The target is the ribosomal silencing factor RsfS from an Oscillospiraceae bacterium.

Target sequence: MEDITFENWEQLPSLADADAAELAEAIRYVLDAKRGKDIAVIPVEGRSDITDCFVLSSANSGTHVRALADEVEFRMGQRGVQPLHTDGGDQRDWMVVDFGTVIVHVFNREAREFYHLDKLYAEPKTSAEED

Starting binder: GKEELLEKARKILEEEDEEALEFIFDLMILAMAHIGRPPTELKEIIEGDLSYEEKREKMLEALEKYFSDERFLKEFEKAFELYIEEYEEEARRR

In silico complex, binder last:
């Protein structure tokens, strides 16, 4: 990201009409800037009728999970995008911020391993269904 | 429908095979992820000090409960259809 900082964030174009790729990249940037780890962008169009893309991130504690989810919601709101819902805040091991075409999943390290969501989307032998 | 899917899941879990349990768990996680609703009880079921039969029955109970959400049902069915053949091939090799 060339000169983009959060000081310039609100000066960037609105994301209200952005496609999934634009939303996912903006979300990835926010997570990275707040020290999210193992950030993955996973297209799911062929596997889900509800959404187009996941953005995954690990966090180092339950407090960090909450901070990442809150920051994503706050910064995307500054760019004109509100989530459809959020979930998982009372457990803080897996939190969701759902923007419709993109769903953000933030896990603590233990939960990332336990639920292994990104492993489930690794190129399976039957991935031809995506073609 | 949901009754047919529950029966298919039950038959898979009757094999007393940890990979069967993992398969059904993975499909539930995929479906939950697709609708953006982290589960609250599945970790306790899997990590609990429970017999295989107890885990099976609790998983099926949770699955039946989750099927009341039509979005979950559709996403679970899609995931099941995508992965069942590969699972069955691997099961025959065991």
């Amino acid at each position: 990201m060339e000169d983009i900082t959060f000081e310039n964030w609100e000066q960037l174009p609105s994301l209200a009409d952005a496609d999934a790729a634009e939303l996912a990249e903006a979300i990835r940037y926010v997570l990275d800037a707040k020290r999210g780890k193992d950030i993955a962008v996973i297209p799911v169009e062929g596997r889900s009728d509800i959404t187009d893309c996941f953005v995954l991130s690990s966090a180092n504690s339950g407090t960090h999970v909450r901070a990442l989810a809150d920051e994503v919601e706050f910064r995307m709101g500054q760019r004109g995008v509100q989530p459809l819902h959020t979930d998982g805040g009372d457990q803080r091991d897996w939190m969701v911020v759902d923007f419709g075409t993109v769903i953000v999943h933030v896990f603590n390290r233990e939960a990332r391993e336990f639920y292994h969501l990104d492993k489930l989307y690794a190129e399976p032998k039957t991935s031809a269904e995506e073609d | 429908g949901k009754e047919e899917l529950l029966e298919k899941a039950r038959k898979i879990l009757e094999e007393e095979d940890e990979e069967a349990l993992e398969f059904i768990f993975d499909l539930m996680i995929l479906a939950m992820a697709h609708i953006g609703r982290p589960p609250t009880e599945l970790k306790e079921i899997i990590e609990g000090d429970l017999s295989y039969e107890e885990k099976r029955e609790k998983m099926l109970e949770a699955l039946e409960k989750y099927f009341s959400d039509e979005r979950f049902l559709k996403e679970f069915e899609k995931a099941f259809e995508l992965y069942i053949e590969e699972y069955e091939e691997e099961a025959r090799r065991r």

All structures here are computed, and every effect on binding is a prediction that has not been checked by experiment.

Problem: What does glutamate in place of the binder's Leu82 do? This helix 5 leucine has no lasting contact with the target.

Solution: The modelled interface is about as good as before, so the starting design remains the parent, the best design so far and the base for the next mutation. Glu82 forms a salt bridge with target Arg47, but an exposed ion pair may gain little over contact with water.

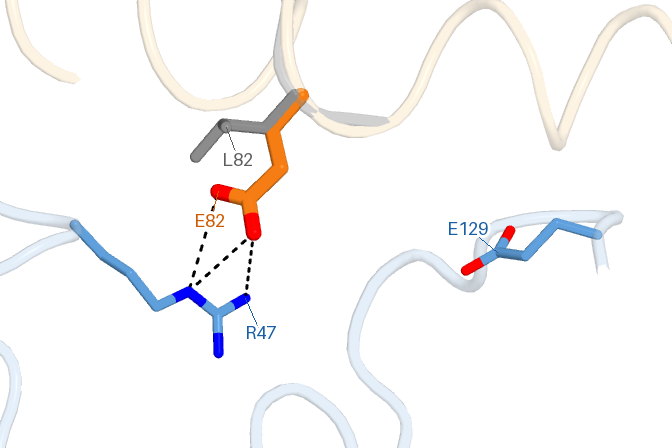
Glutamate (orange) in place of binder Leu82 (gray), with target Arg47 and Glu129 in blue. Each close-up shows one of several predicted models, with close polar atoms joined by dashes; only those that persist from model to model count as bonds in the text.

Problem: In helix 2, binder Phe25 rests against target Phe114 and Tyr115. How does arginine fare in its place?

Solution: The mutation is expected to hurt and is dropped. Arg25 only grazes target His116, and binder Ile29 loses contact with target Trp94. The target's two aromatic rings probably favor another ring over a flexible, charged side chain.

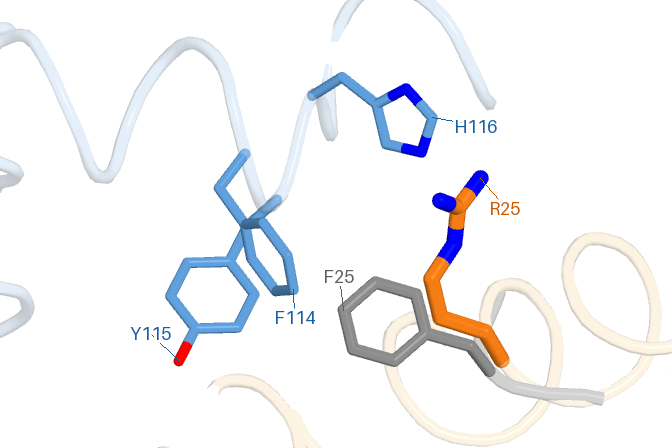
Arginine in place of binder Phe25, with target Phe114, Tyr115 and His116.

Problem: Binder Tyr83, in helix 5, brushes target Arg47 and Leu120. What happens with histidine in its place?

Solution: Predicted binding holds level, and the parent stays. His83 finds no steady partner, which suggests that the tyrosine's light contacts contribute little.

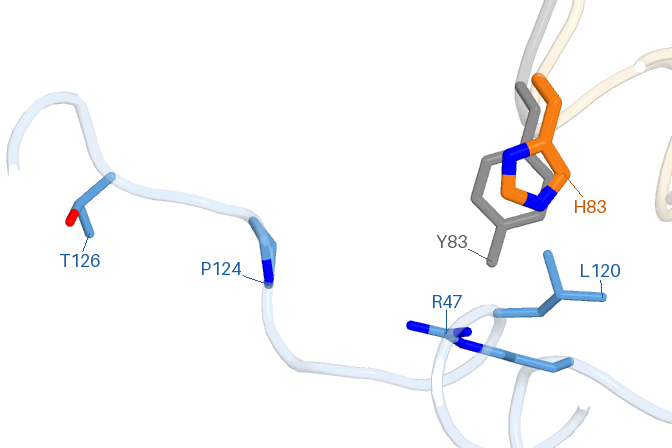
Histidine in place of binder Tyr83, with target Arg47, Leu120, Pro124 and Thr126.

Problem: What about arginine in place of binder Tyr83, at the same fringe by target Arg47 and Leu120?

Solution: The modelled interface improves, and this design becomes the parent. Arg83 hydrogen-bonds to the backbone of target Leu120, despite sitting near the like charge of target Arg47. Binder Glu75 also gains contact with target Ser48, and binder Lys78 with target Asp49. Arginine's reach to the backbone may be what helps, since the histidine variant gains the same Ser48 contacts without benefit.

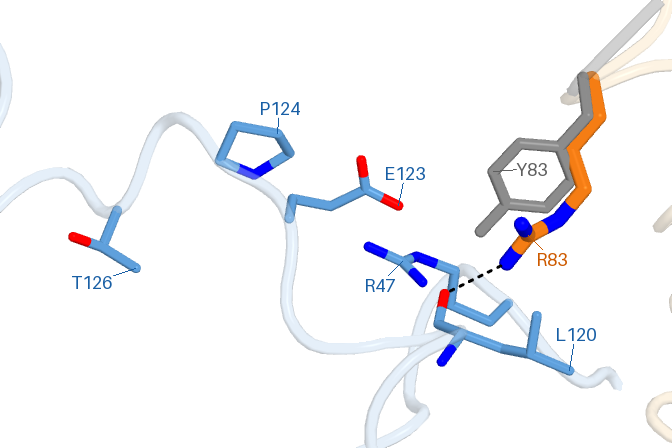
Arginine in place of binder Tyr83, with target Arg47, Leu120 and Glu123.

Problem: Gly36, in a binder loop, makes a backbone hydrogen bond to target His85. What follows from isoleucine in its place?

Solution: The modelled interface deteriorates sharply, so glycine stays. The hydrogen bond disappears, Ile36 merely skims target Asp87, and binder Pro38 loses target Val96. A bulky, branched residue probably cannot adopt the loop shape that glycine allows.

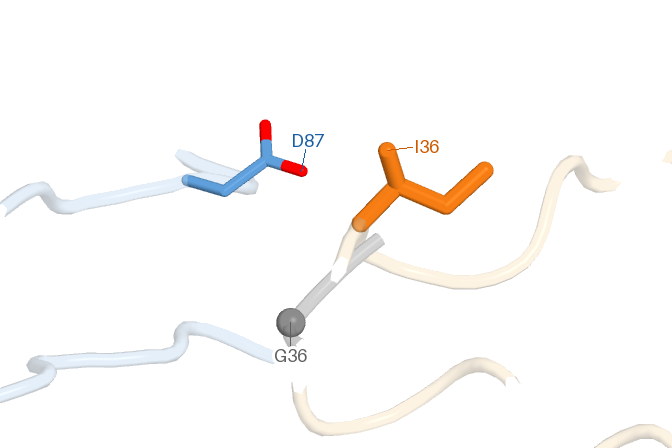
Isoleucine in place of binder Gly36, with target Asp87 and the old binder overlaid on the new pose.

Problem: Leu30, in binder helix 2, lies against target Leu120 and Tyr121. How does glutamine do in its place?

Solution: This mutation is expected to help, and it joins Arg83 in the parent. Gln30 touches the same two residues, while binder Arg83 loses both its backbone hydrogen bond and its closeness to target Arg47. These contacts do not clearly explain the gain. Glutamine may preserve the packing while offering a polar tip to water.

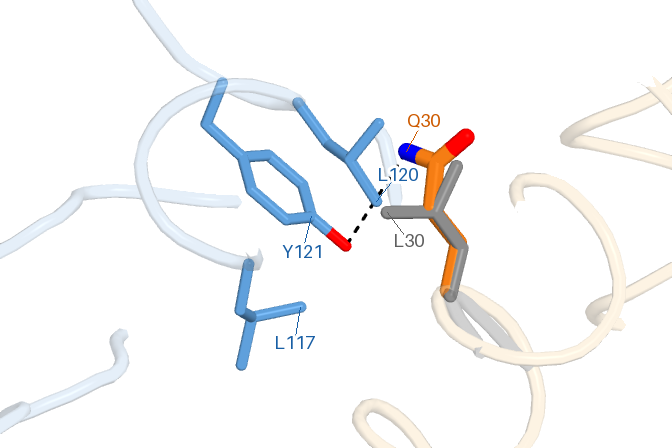
Glutamine in place of binder Leu30, with target Leu117, Leu120 and Tyr121.

Problem: Does threonine in place of binder Arg93 matter? The arginine sits at the end of helix 5, without a steady target partner.

Solution: No real change is predicted, and the parent is kept. Thr93 also stays clear of the target, so the position seems to lie outside the interface.

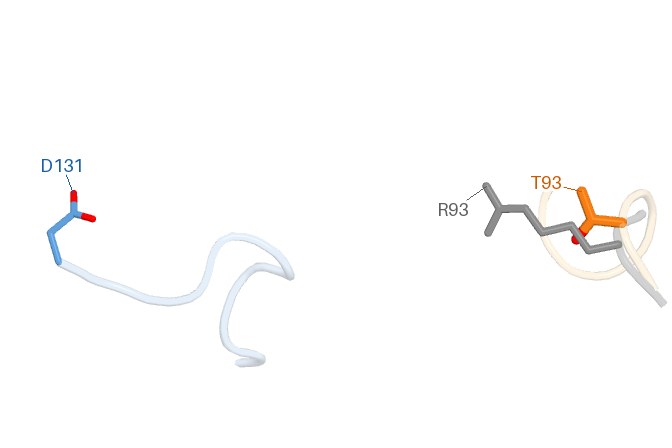
Threonine in place of binder Arg93, with target Asp131.

Problem: Glu75, in binder helix 5, meets a target loop, hydrogen-bonding to Ser48 and the Asp49 backbone and leaning on Ile50. It also lies near the negative charge of that aspartate. What does tryptophan do in its place?

Solution: It is expected to hurt badly and is discarded. Trp75 settles against target Arg47 and the binder shifts, separating binder Ile35 from target Ile50 and binder Gly36 from target His85. The large ring likely cannot replace the polar contacts that hold this loop in register.

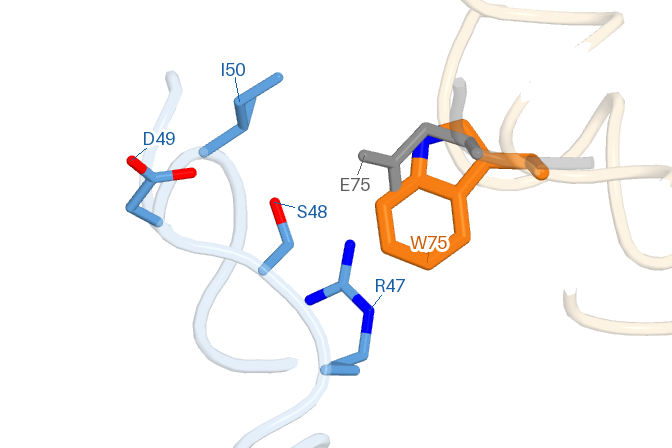
Tryptophan in place of binder Glu75, with target Arg47, Ser48, Asp49 and Ile50.

Problem: The binder's loop residue Arg37 forms a salt bridge with target Asp87. How does asparagine perform in its place?

Solution: This round brings a large deterioration in the modelled interface, and arginine stays. Asn37 makes only glancing contact with target His85 and Asp87. A short, neutral side chain is probably a poor partner for the aspartate.

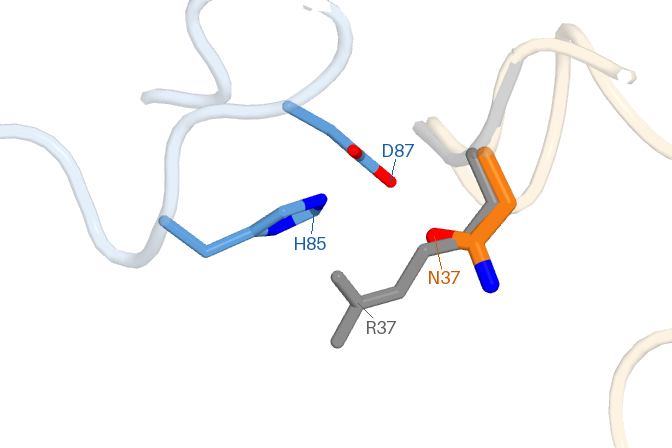
Asparagine in place of binder Arg37, with target His85 and Asp87.

Problem: In helix 3, binder Lys43 makes a salt bridge with target Glu110 and lies along target Phe114. What changes with arginine in its place?

Solution: Predicted binding is much the same, leaving the parent as it is. Arg43 keeps both contacts and adds a salt bridge to target Asp93. Either long, positive side chain seems sufficient, with little value in the extra pairing.

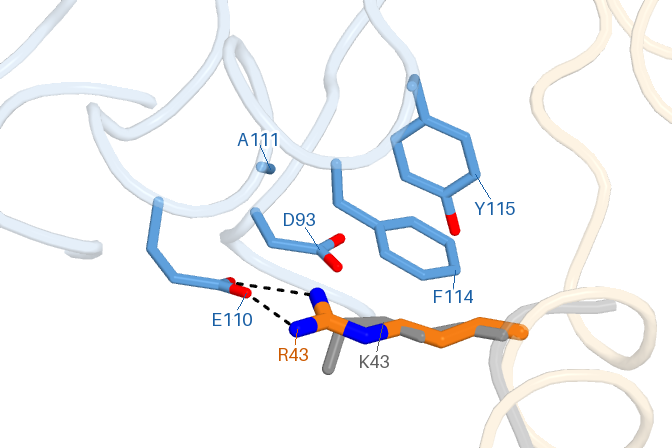
Arginine in place of binder Lys43, with target Asp93, Glu110 and Phe114.

Problem: Ile29, in binder helix 2, nestles against target Trp94 and Tyr115. What is the effect of valine in its place?

Solution: The modelled interface holds steady, and the parent keeps isoleucine. Val29 reaches both rings, so a slightly smaller side chain with the same branching apparently does the same job.

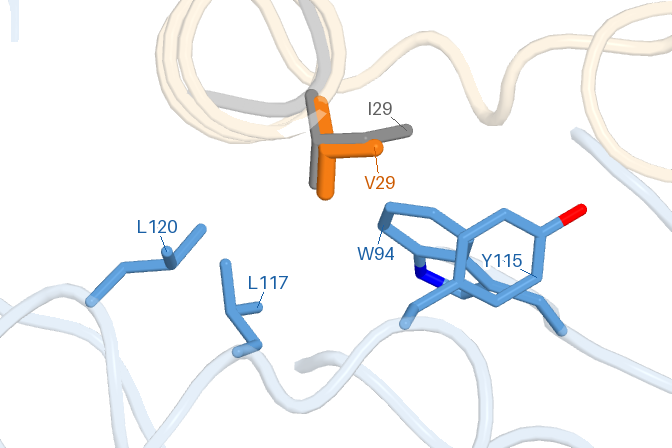
Valine in place of binder Ile29, with target Trp94 and Tyr115.

Problem: Lys78, in binder helix 5, touches target Arg47 and Asp49 and forms a salt bridge with the latter. How does arginine compare in its place?

Solution: The modelled interface deteriorates, so lysine is retained. Arg78 keeps the salt bridge and adds hydrogen bonds to the target backbone at Gly46 and Arg47. However, binder Gln30 loses target Leu120, and binder Arg83 comes near the positive target Arg47. Those changes may outweigh the new bonds.

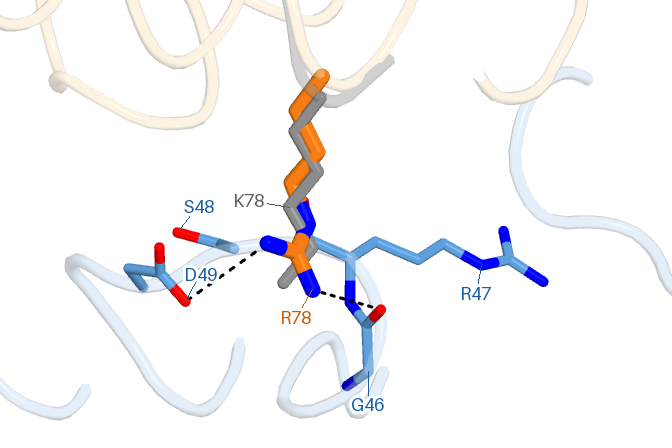
Arginine in place of binder Lys78, with target Gly46, Arg47, Ser48 and Asp49.

Problem: What comes of lysine in place of binder Arg37, the loop's salt-bridge partner for target Asp87?

Solution: The mutation is expected to be neutral, and the parent stands. Lys37 only brushes target Asp87, with no steady salt bridge. Set beside the asparagine result, this suggests that a long, positive side chain nearby matters more than an exact pairing.

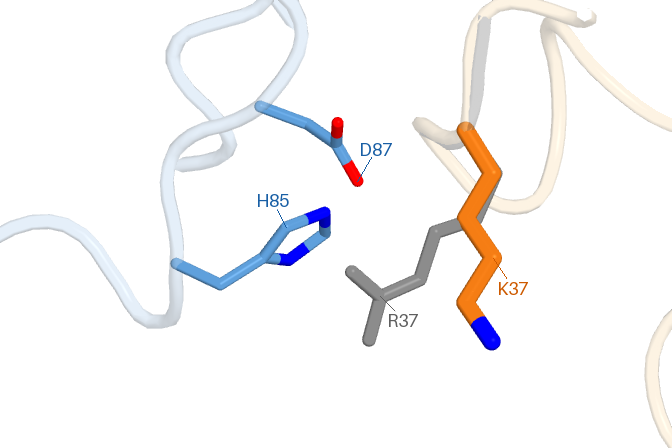
Lysine in place of binder Arg37, with target His85 and Asp87.

Problem: Asp26, in binder helix 2, hydrogen-bonds to target His116 and touches target Leu120. What does glutamate do in its place?

Solution: The prediction hardly moves, and aspartate stays. Glu26 makes the same contacts, so the site appears to accommodate either length of acid.

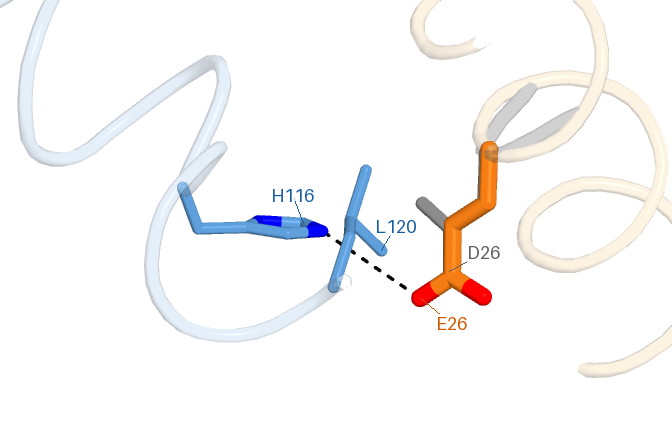
Glutamate in place of binder Asp26, with target His116 and Leu120.

Problem: How does the design respond to leucine in place of binder Lys43, which pairs with target Glu110 and rests on target Phe114?

Solution: Predicted binding suffers greatly, and the mutation is rejected. The salt bridge is gone, and Leu43 meets target Trp94 as the binder moves. Binder Phe25, Ile29 and Ala33 lose target Phe114, Tyr115 and Phe54, respectively. Since arginine is tolerated here, a positive charge likely helps position the binder.

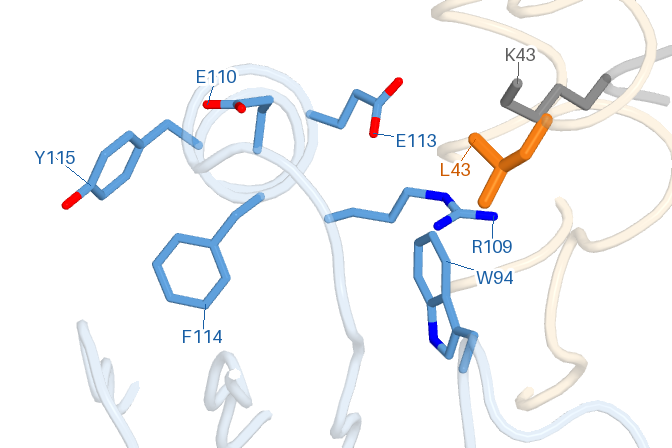
Leucine in place of binder Lys43, with target Trp94, Glu110 and Phe114.

Problem: What about leucine in place of binder Ile29, against target Trp94 and Tyr115?

Solution: The swap is expected to hurt and is not carried forward. Leu29 keeps both rings and also reaches target Leu117 and Leu120, while binder Gln30 loses that Leu120 contact. Leucine branches farther from the backbone than isoleucine or valine, and may crowd its neighbor.

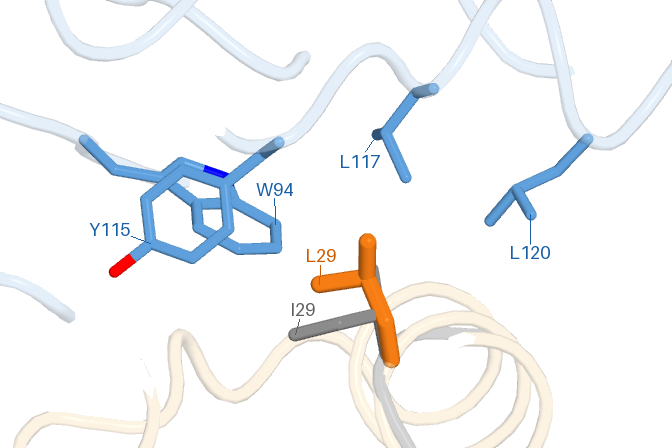
Leucine in place of binder Ile29, with target Trp94, Tyr115, Leu117 and Leu120.

Problem: Binder Arg93 has no stable contact with the target. What happens with phenylalanine in its place?

Solution: The modelled interface is essentially unchanged, and the parent carries on. Like threonine, Phe93 finds no partner, probably because this end of the helix is too far from the binding surface.

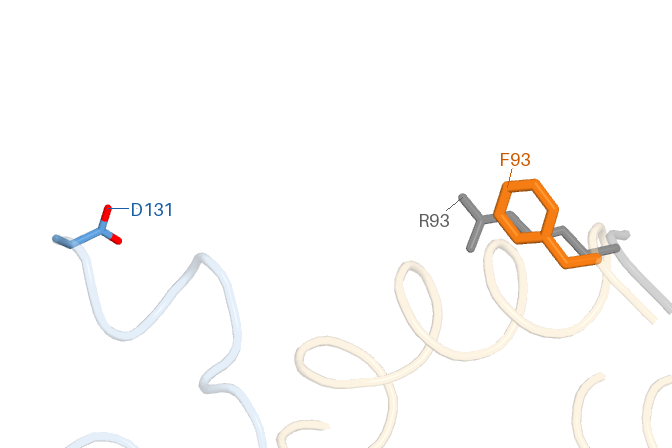
Phenylalanine in place of binder Arg93, with target Asp131.

Problem: Glu90, also in binder helix 5, lacks a steady target contact. Does methionine in its place make a difference?

Solution: Little effect is expected, so glutamate remains. Met90 does not engage the target either, and presumably has nothing there to bury its nonpolar side chain against.

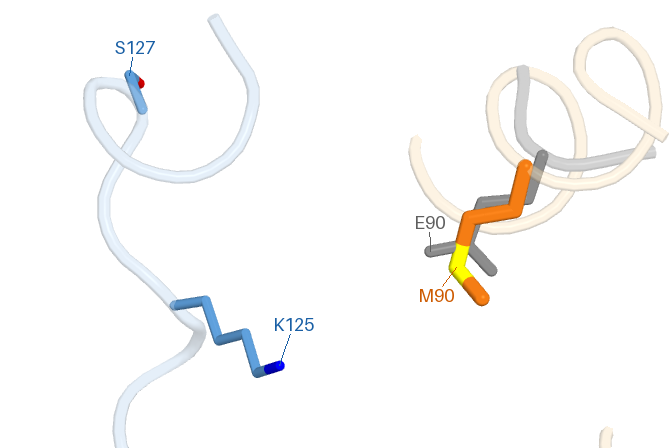
Methionine in place of binder Glu90, with target Lys125 and Ser127.

Problem: How does serine fare in place of binder Arg37, which pairs with target Asp87?

Solution: The modelled interface deteriorates severely, and the parent keeps arginine. Ser37 scarcely reaches target Asp87, and binder Glu75 loses its hydrogen bond to target Ser48. As with asparagine, the likely cause is lost charge or reach, which these rounds cannot separate.

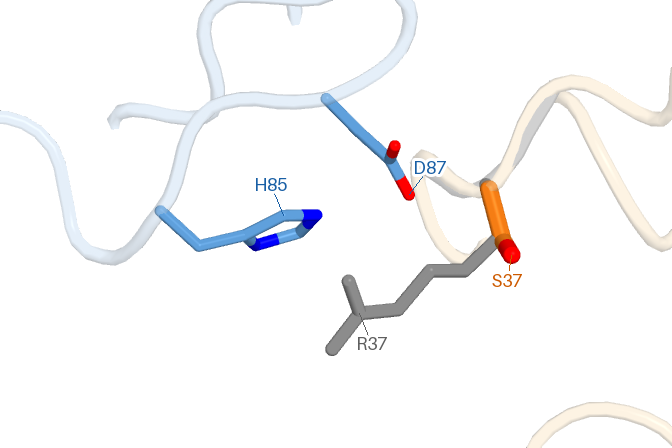
Serine in place of binder Arg37, with target His85 and Asp87.

The best design overall carries arginine in place of Tyr83 and glutamine in place of Leu30. Its interface is confidently modelled, and it is predicted to be far better than the start.

Final binder: GKEELLEKARKILEEEDEEALEFIFDLMIQAMAHIGRPPTELKEIIEGDLSYEEKREKMLEALEKYFSDERFLKEFEKAFELRIEEYEEEARRR

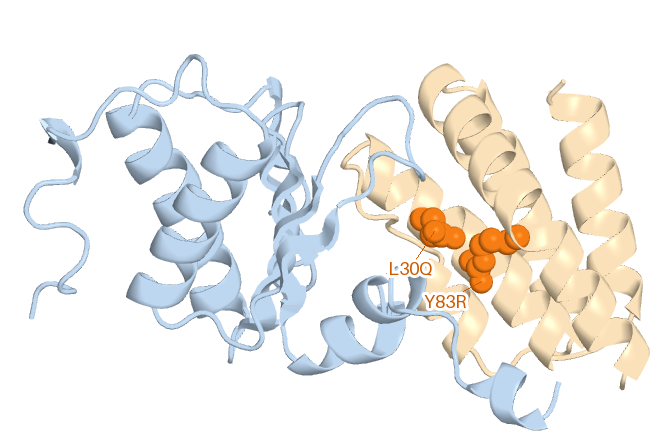
The final complex, with the target in pale blue, the binder in pale orange, and binder Gln30 and Arg83 as orange spheres.

So what does RsfS want from a binder? The predictions favor nonpolar side chains against the target's Trp94, Phe114 and Tyr115: phenylalanine over arginine at binder position 25, and isoleucine or valine over leucine at 29. Beside this core, they accept either acid at binder position 26 and prefer glutamine to leucine at 30.

Around the core, they favor long, positive side chains at binder positions 37 and 43, facing target Asp87 and Glu110, and glycine at binder position 36. The target loop from Arg47 to Ile50 is best served by binder Glu75 and Lys78. Arginine is preferred at binder position 83, although its hydrogen bond does not persist in the final model, while the mutations tried at 82, 90 and 93 matter little.

The largest predicted losses come from putting a neutral residue at binder position 37 or 43, or a bulky nonpolar one at 36 or 75, so these are the changes to avoid. Extra contacts alone are a poor guide: binder Leu29 and Arg78 each touch more of the target, yet both are expected to hurt.